# Substitutions in a nanobody designed against Type II secretion system protein H

The target was Type II secretion system protein H from an unclassified Pseudomonas.

Target sequence: MNTKTIKGFTLHELLISTAIVSVLAWSMGPLGQVVAKQRLQAAHSELATLISMARWQAMTNTSRVTLCPLQDHGRCQLPWSGTLTTFIDNNGNRTLDPGEEIIASIKLPSHTTLTWRGMNPTHSLHFSGNGMTFVSNGTFTLCHTNIDETRRITLNKQGRLKSESLNSTCPH

Starting nanobody sequence, numbered sequentially: QVQLVESGGGLVQVGGSLRLSCVVSGSISDDYVVGWYRQAPGKRREMVADIIDENSKYYAGSVKGRFTISRDNAKKTSYLQMNNVKPEDTGVYYCRLSSLLGYWGQGTQVTVSS

The two are predicted to dock like this:
Amino acid sequence: MNTKTIKGFTLHELLISTAIVSVLAWSMGPLGQVVAKQRLQAAHSELATLISMARWQAMTNTSRVTLCPLQDHGRCQLPWSGTLTTFIDNNGNRTLDPGEEIIASIKLPSHTTLTWRGMNPTHSLHFSGNGMTFVSNGTFTLCHTNIDETRRITLNKQGRLKSESLNSTCPH
Amino acid sequence: QVQLVESGGGLVQVGGSLRLSCVVSGSISDDYVVGWYRQAPGKRREMVADIIDENSKYYAGSVKGRFTISRDNAKKTSYLQMNNVKPEDTGVYYCRLSSLLGYWGQGTQVTVSS
């Protein structure tokens, strides 16, 4: 193809451009599935990392650390969605008080559902200075509405994580 | 990819005021927690203020009532308004995004003189 002429589109250039757009358009469905799976995998990895970081910080600082969906006035409130935040919780009240340090946060992607099934209280995880979670053992289930894949993170009382993937859809 | 650039530092007299700015560039959600930290000579870096949203602002005890954190999401900019400054406020001020990777700015020097 000779590209030296720049005076508007030729019929050849229009046909080639239309063909390229058409090929791209019909291949969009499989790309959407791959992207959704990658986003779910990334969200799973970020959540596991956030939990591990909370435990590590509790042990390193010999302090209490809380992880939760942090809402207005520093309170942990359901649902487990949006921005998940972990913070130093010096008095262990599961509330971000003035002067308490935020360690890290993650943003859950759109079209994901995160649920927690575990011990009360269910709105937060708590790590003691020895890294144990005596009251925060349970299982996170993370899924994406557009794919048949569910990720689980199980947290035991010692603060250890176990991750797994299942071929299942988000509940409707 | 994500960069933070602080500005507005300088020399200020005791009891005076100074406003620091932190511009966030790159691909970032408006939901990220923004914080200001400082490091005085010979001391560890310490938290000064964090902002999650307009209703969720948190301050170190040493600056509460004197400093105000805010942000403008349209400009991707965080501000630290420093009022009634004291000699103890001297140091390098850093802005931070509290993501898992932890993004820091380069720092801006604040010097409080009598």

All structures and binding outcomes described here were computed rather than measured.

## Y58F/R96L

In the starting design, the initial reference, CDR2 Tyr58 contacted target Gly74 and Leu96 and hydrogen-bonded to the Gly74 backbone. CDR3 Arg96 bonded to the target backbone at Ile102 and Ile103. The candidate ranked far lower and had no reliable pose. Removing hydrogen-bond donors may have been responsible, though neither substitution was isolated.

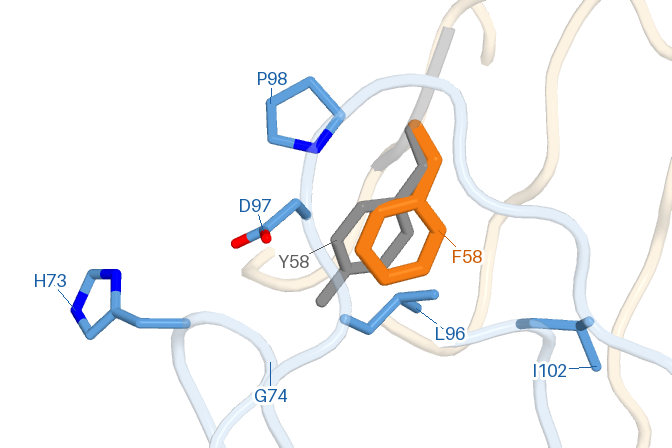
Y58F near target Gly74 and Leu96, with the old side chain gray, the new one orange and target residues blue. Only one of the repeated predictions is pictured each time, with dashes for its possible hydrogen bonds; the text counts only contacts that most of the models share.

## S56F/Y58S/Y59F

Besides Tyr58, this candidate replaced CDR2 Ser56, which grazed target Gln71 and Asp72, and Tyr59, which brushed target Pro98 and Gly99. It was predicted to bind worse, and its placement was uncertain. Loss of the Tyr58 ring possibly contributed.

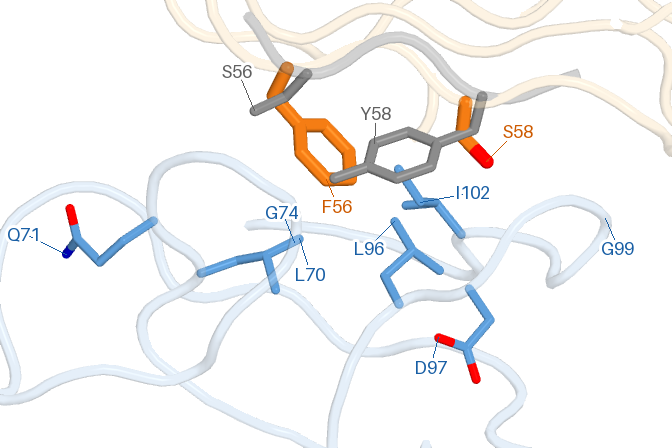
Y58S and S56F near target Gln71, Gly74 and Leu96.

## D50Y/S99R

CDR2 Asp50 lay against target Ile102, while CDR3 Ser99 only skimmed target Ala104 and Ser105. The candidate ranked far higher and became the reference.

In a shifted pose, Tyr50 contacted target Leu70, Gly74, Leu96 and Ile102 and hydrogen-bonded to the Gln71 and Gly74 backbone. Arg99 formed a salt bridge with target Glu46 and a backbone-to-backbone bond with Ser105. Binder Met47 and Ser56 gained contacts, whereas Val33, Ile52 and Tyr58 lost some. Covering a hydrophobic patch with a ring instead of a carboxylate, pairing opposite charges, or both could explain the gain.

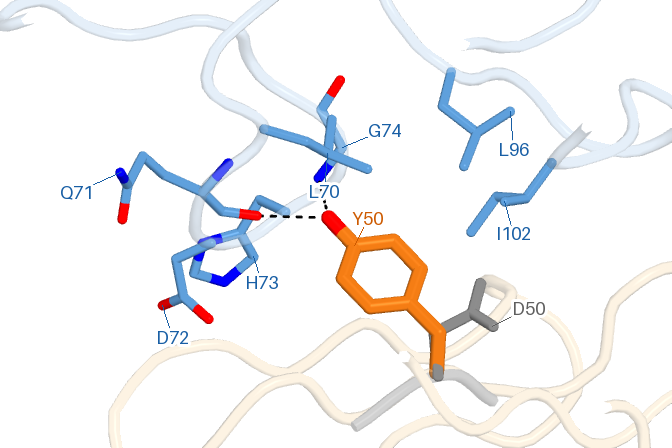
D50Y among target Leu70, Gln71, Gly74, Leu96 and Ile102.

## L100E

CDR3 Leu100 nestled against Glu46, Thr49 and Leu50 of a target helix and Ile106 of a strand, its backbone bonded to that of Ser105. Glutamate made a far poorer predicted binder, with no dependable pose. A carboxylate was probably unsuited to a partly hydrophobic site beside an acidic residue.

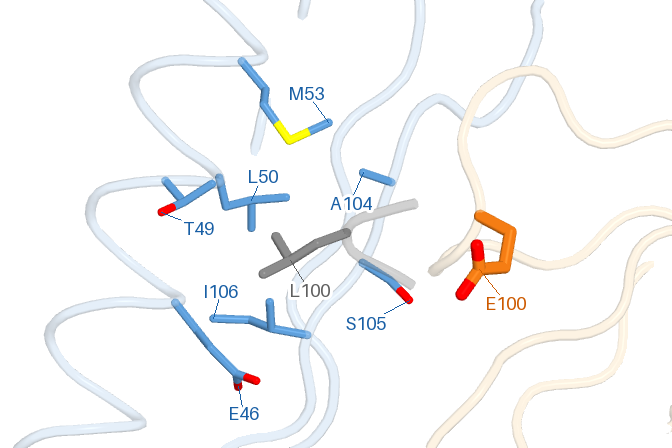
L100E beside target Glu46, Thr49, Leu50 and Ile106.

## V33L/Y50A/S56T

CDR1 Val33 lightly touched target Thr83, Thr85, Ile102 and Ser105. Binder Tyr50 covered the hydrophobic patch, and Ser56 hydrogen-bonded to target Gln71. The candidate ranked about the same and was not carried forward.

Ala50 made no lasting contact, but Leu33 met target Ile102 and Ser105, and Thr56 kept the Gln71 bond while reaching Asp72. Binder Ile52, Tyr58 and Lys64 gained contacts, and Lys57 lost one. The gains may have offset removal of the tyrosine.

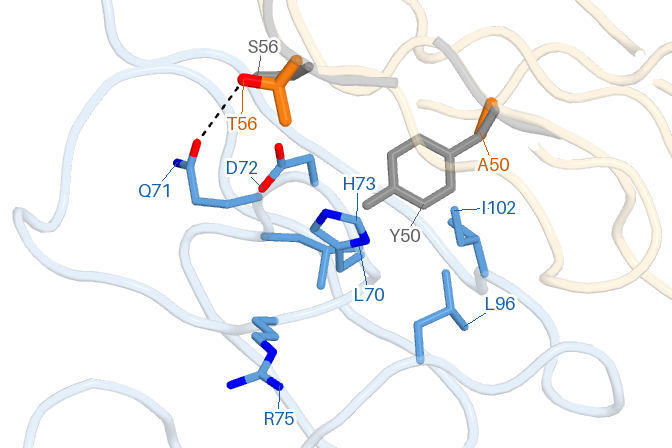
Y50A and S56T near target Gln71, Asp72 and Ile102.

## D31G/S56F/L100N

CDR1 Asp31 rested against target Lys107, binder Ser56 bonded to target Gln71, and binder Leu100 occupied the site between helix and strand. Predicted binding was far worse, and no clear pose emerged. Polar asparagine at position 100 was a plausible cause, although the other substitutions could have contributed.

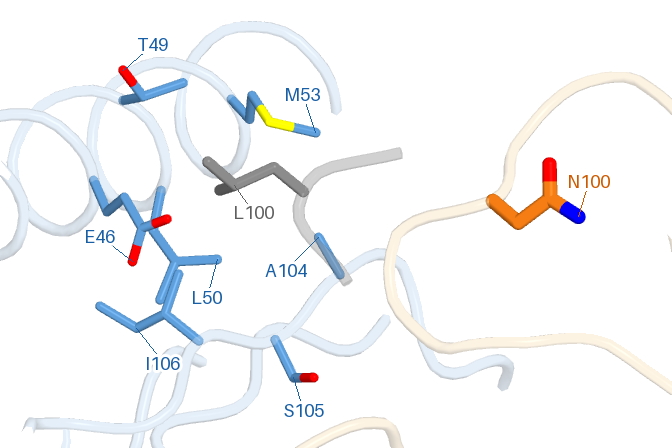
L100N beside target Glu46, Thr49, Leu50 and Ile106.

## L100K

Lysine replaced binder Leu100, which contacted target Glu46, Thr49, Leu50 and Ile106. This candidate ranked far worse and could not be placed confidently. Because both charges fared badly here, the site appeared to need nonpolar packing more than a partner for Glu46.

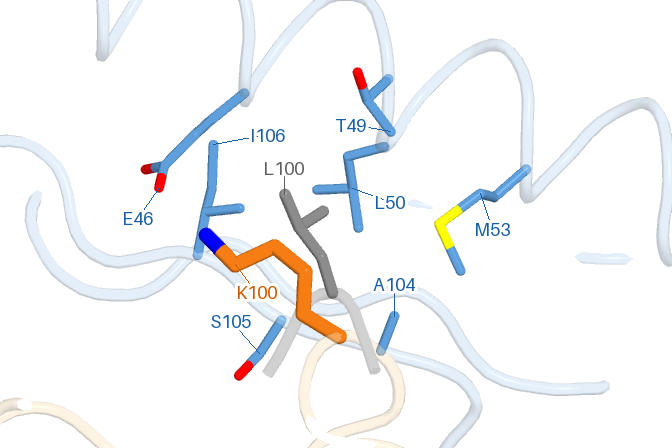
L100K near target Glu46, Leu50 and Ile106.

## S56Y/R99T

Binder Ser56 hydrogen-bonded to target Gln71, and binder Arg99 paired with target Glu46. Replacing both gave a far poorer predicted binder without a settled pose. Threonine cannot form the salt bridge, a likely cost, but its effect was not separated from that of Tyr56.

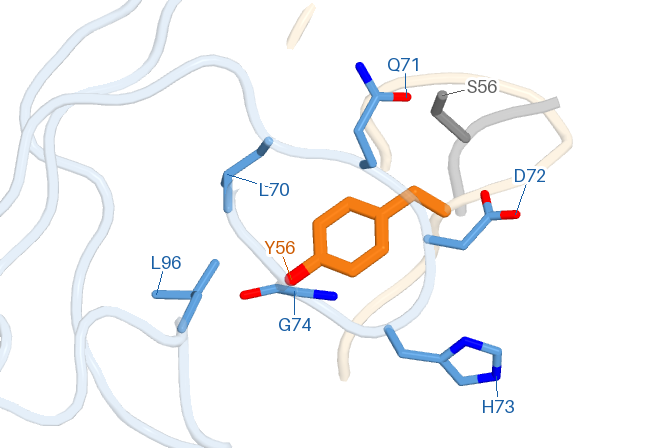
S56Y near target Gln71 and Asp72.

## Y58T

In the reference, binder Tyr58 leaned on target His73. The threonine candidate ranked lower. Thr58 kept that contact and bonded to the target Gly74 backbone, but binder Tyr50 lost its own bond there, and framework Met47 lost contact with target Leu96 and Ile102. The larger ring may therefore have supported neighbouring interactions.

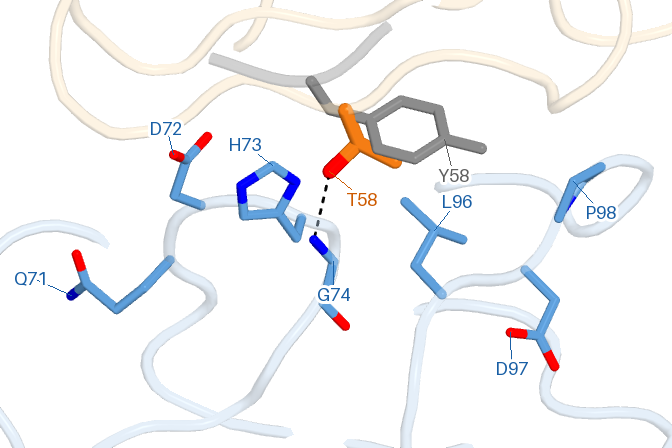
Y58T beside target His73, Gly74 and Leu96.

## N55Y/S56N/L100N

CDR2 Asn55 grazed target Asp72, its neighbour Ser56 bonded to target Gln71, and CDR3 Leu100 lay against the target helix. The candidate was predicted to bind far worse, with no trustworthy pose. This was consistent with a need for nonpolar packing at position 100, without isolating it.

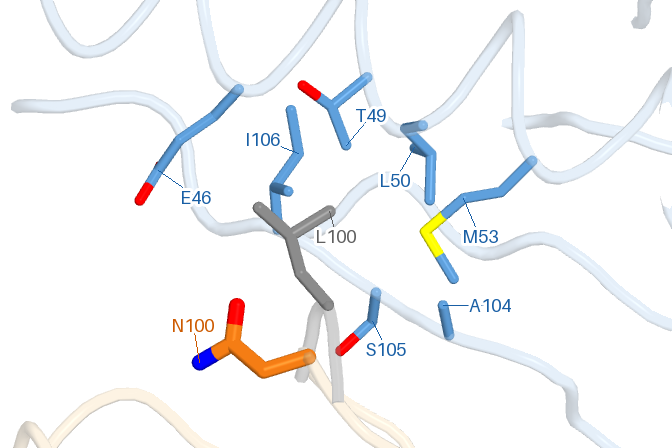
L100N near target Thr49, Leu50, Met53 and Ile106.

## Y50P/N55S

Binder Tyr50 spanned target Leu70, Gly74, Leu96 and Ile102, whereas binder Asn55 scarcely reached target Asp72. The pair of substitutions ranked far lower, leaving the pose unresolved. Since alanine had been tolerated alongside other changes, proline may have distorted the binder backbone in addition to removing the ring.

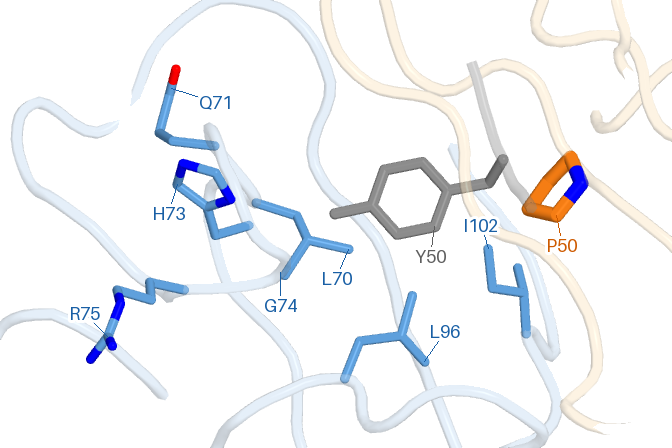
Y50P near target Leu70, Gly74, Leu96 and Ile102.

## Y58V/R96L

Binder Tyr58 contacted target His73. Binder Arg96 formed a salt bridge with target Glu101 and bonded to the Ile102 and Ile103 backbone. The candidate ranked far worse and lacked a reliable pose. Both candidates containing R96L fell sharply, suggesting that the arginine's polar contacts mattered, although both also altered Tyr58.

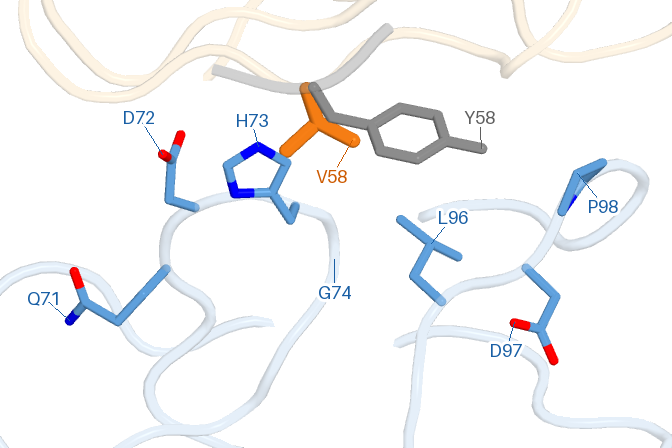
Y58V beside target His73, Gly74 and Leu96.

## Y50F/S56D/R99F

Binder Tyr50 bonded to the target backbone at Gln71 and Gly74, Ser56 to target Gln71, and Arg99 to target Glu46. The result was a far poorer predicted binder of uncertain placement. Loss of the tyrosine hydroxyl, loss of the salt bridge, or a new acid near target Asp72 could each have contributed.

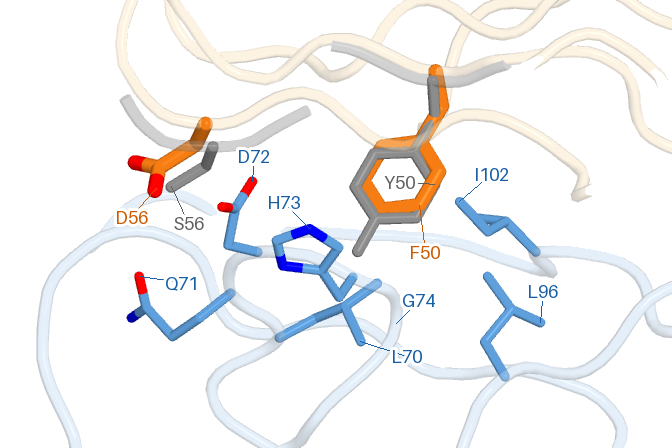
Y50F and S56D near target Gln71, Asp72 and Gly74.

## V33N

Binder Val33 made only glancing contact with target Thr83, Thr85, Ile102 and Ser105. With asparagine, the design ranked far lower and had no convincing pose. Such light contacts did not explain so large a drop.

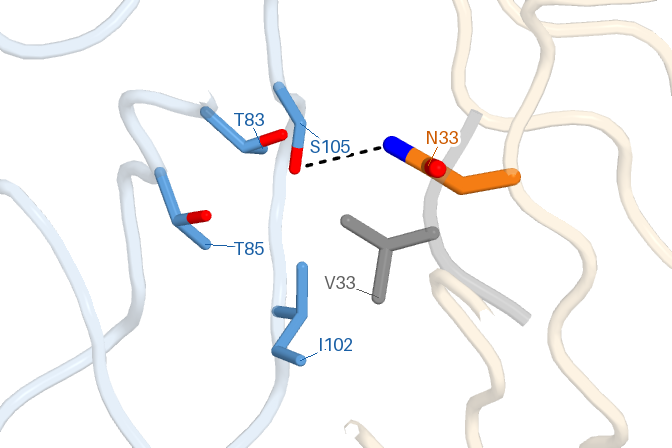
V33N near target Thr83, Thr85, Ile102 and Ser105.

## D53E/S56Y/G102S

CDR2 Asp53 and CDR3 Gly102 had no persistent target contact, while Ser56 bonded to target Gln71. The candidate was predicted to bind better and became the reference.

Glu53 hydrogen-bonded to the side chain and backbone of target Thr83, Tyr56 lay against target Gln71 and Asp72, and Ser102 brushed target Ile103. Binder Tyr37, Tyr50 and Tyr58 gained interactions with target Glu101, Ile102 and Leu96, respectively, while Met47 and Tyr50 lost some packing. Glutamate's longer reach may have helped, but no substitution could be credited alone. Tolerance of Tyr56 here pointed toward R99T as the liability in S56Y/R99T.

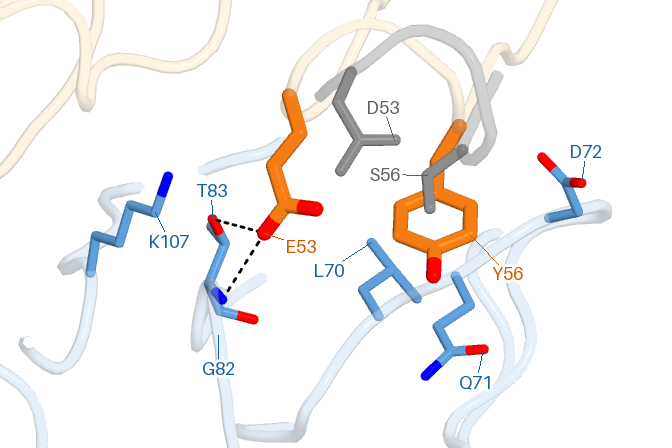
S56Y and D53E near target Gln71, Asp72 and Thr83.

## R99D/S102G

Binder Arg99 paired with target Glu46, and binder Ser102, here reverted to glycine, made marginal contact with target Ile103. The candidate ranked far worse, without a well-defined pose. Charge reversal beside Glu46 seemed the likelier cause, as it would turn attraction into repulsion.

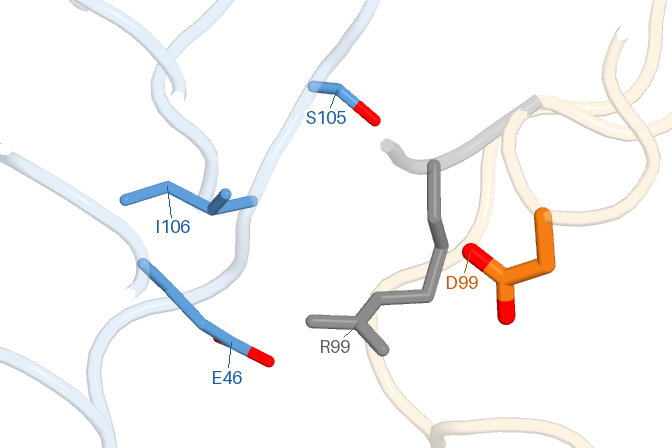
R99D near target Glu46, Ser105 and Ile106.

## S98I

CDR3 Ser98 hydrogen-bonded through its backbone to target Ser105. The isoleucine candidate ranked higher and was retained. Ile98 preserved that bond and added packing against target Ile102 and Ala104, the probable source of the gain. Elsewhere, binder Met47 gained contact with target Gly99, and binder Tyr37 lost its bond to target Glu101.

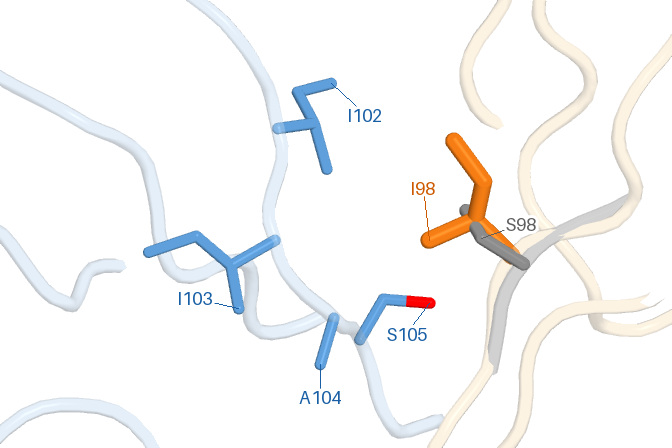
S98I beside target Ile102, Ala104 and Ser105.

## D50Y/D53E/S56Y/S98I/S99R/G102S

The best design carried these substitutions. It ranked far higher than the start, and its interface was predicted with confidence.

Final sequence: QVQLVESGGGLVQVGGSLRLSCVVSGSISDDYVVGWYRQAPGKRREMVAYIIEENYKYYAGSVKGRFTISRDNAKKTSYLQMNNVKPEDTGVYYCRLIRLLSYWGQGTQVTVSS

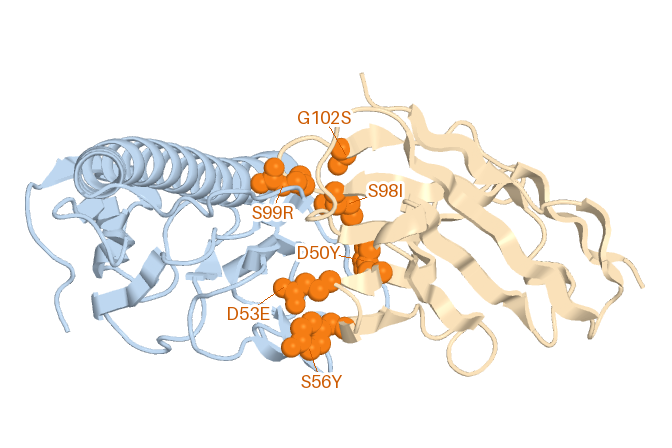
The final complex, with the target pale blue, the binder pale orange and side chains that differ from the start as orange spheres.

The predictions favored a CDR3 that hydrogen-bonded along target Ile102 to Ser105. Its preferred side chains were arginine at 96 for the target backbone, nonpolar isoleucine at 98, arginine at 99 opposite target Glu46, and leucine at 100 between helix and strand. In CDR2, they favored tyrosines at 50 and 58 against the target loops, and accepted Glu53 at target Thr83 together with Tyr56 at target Gln71 and Asp72.

Single substitutions argued against either charge at binder position 100, asparagine in place of nonpolar Val33, and threonine at 58. Combined substitutions argued, less directly, against proline at 50, asparagine at 100, and replacing the arginine at 96 or 99.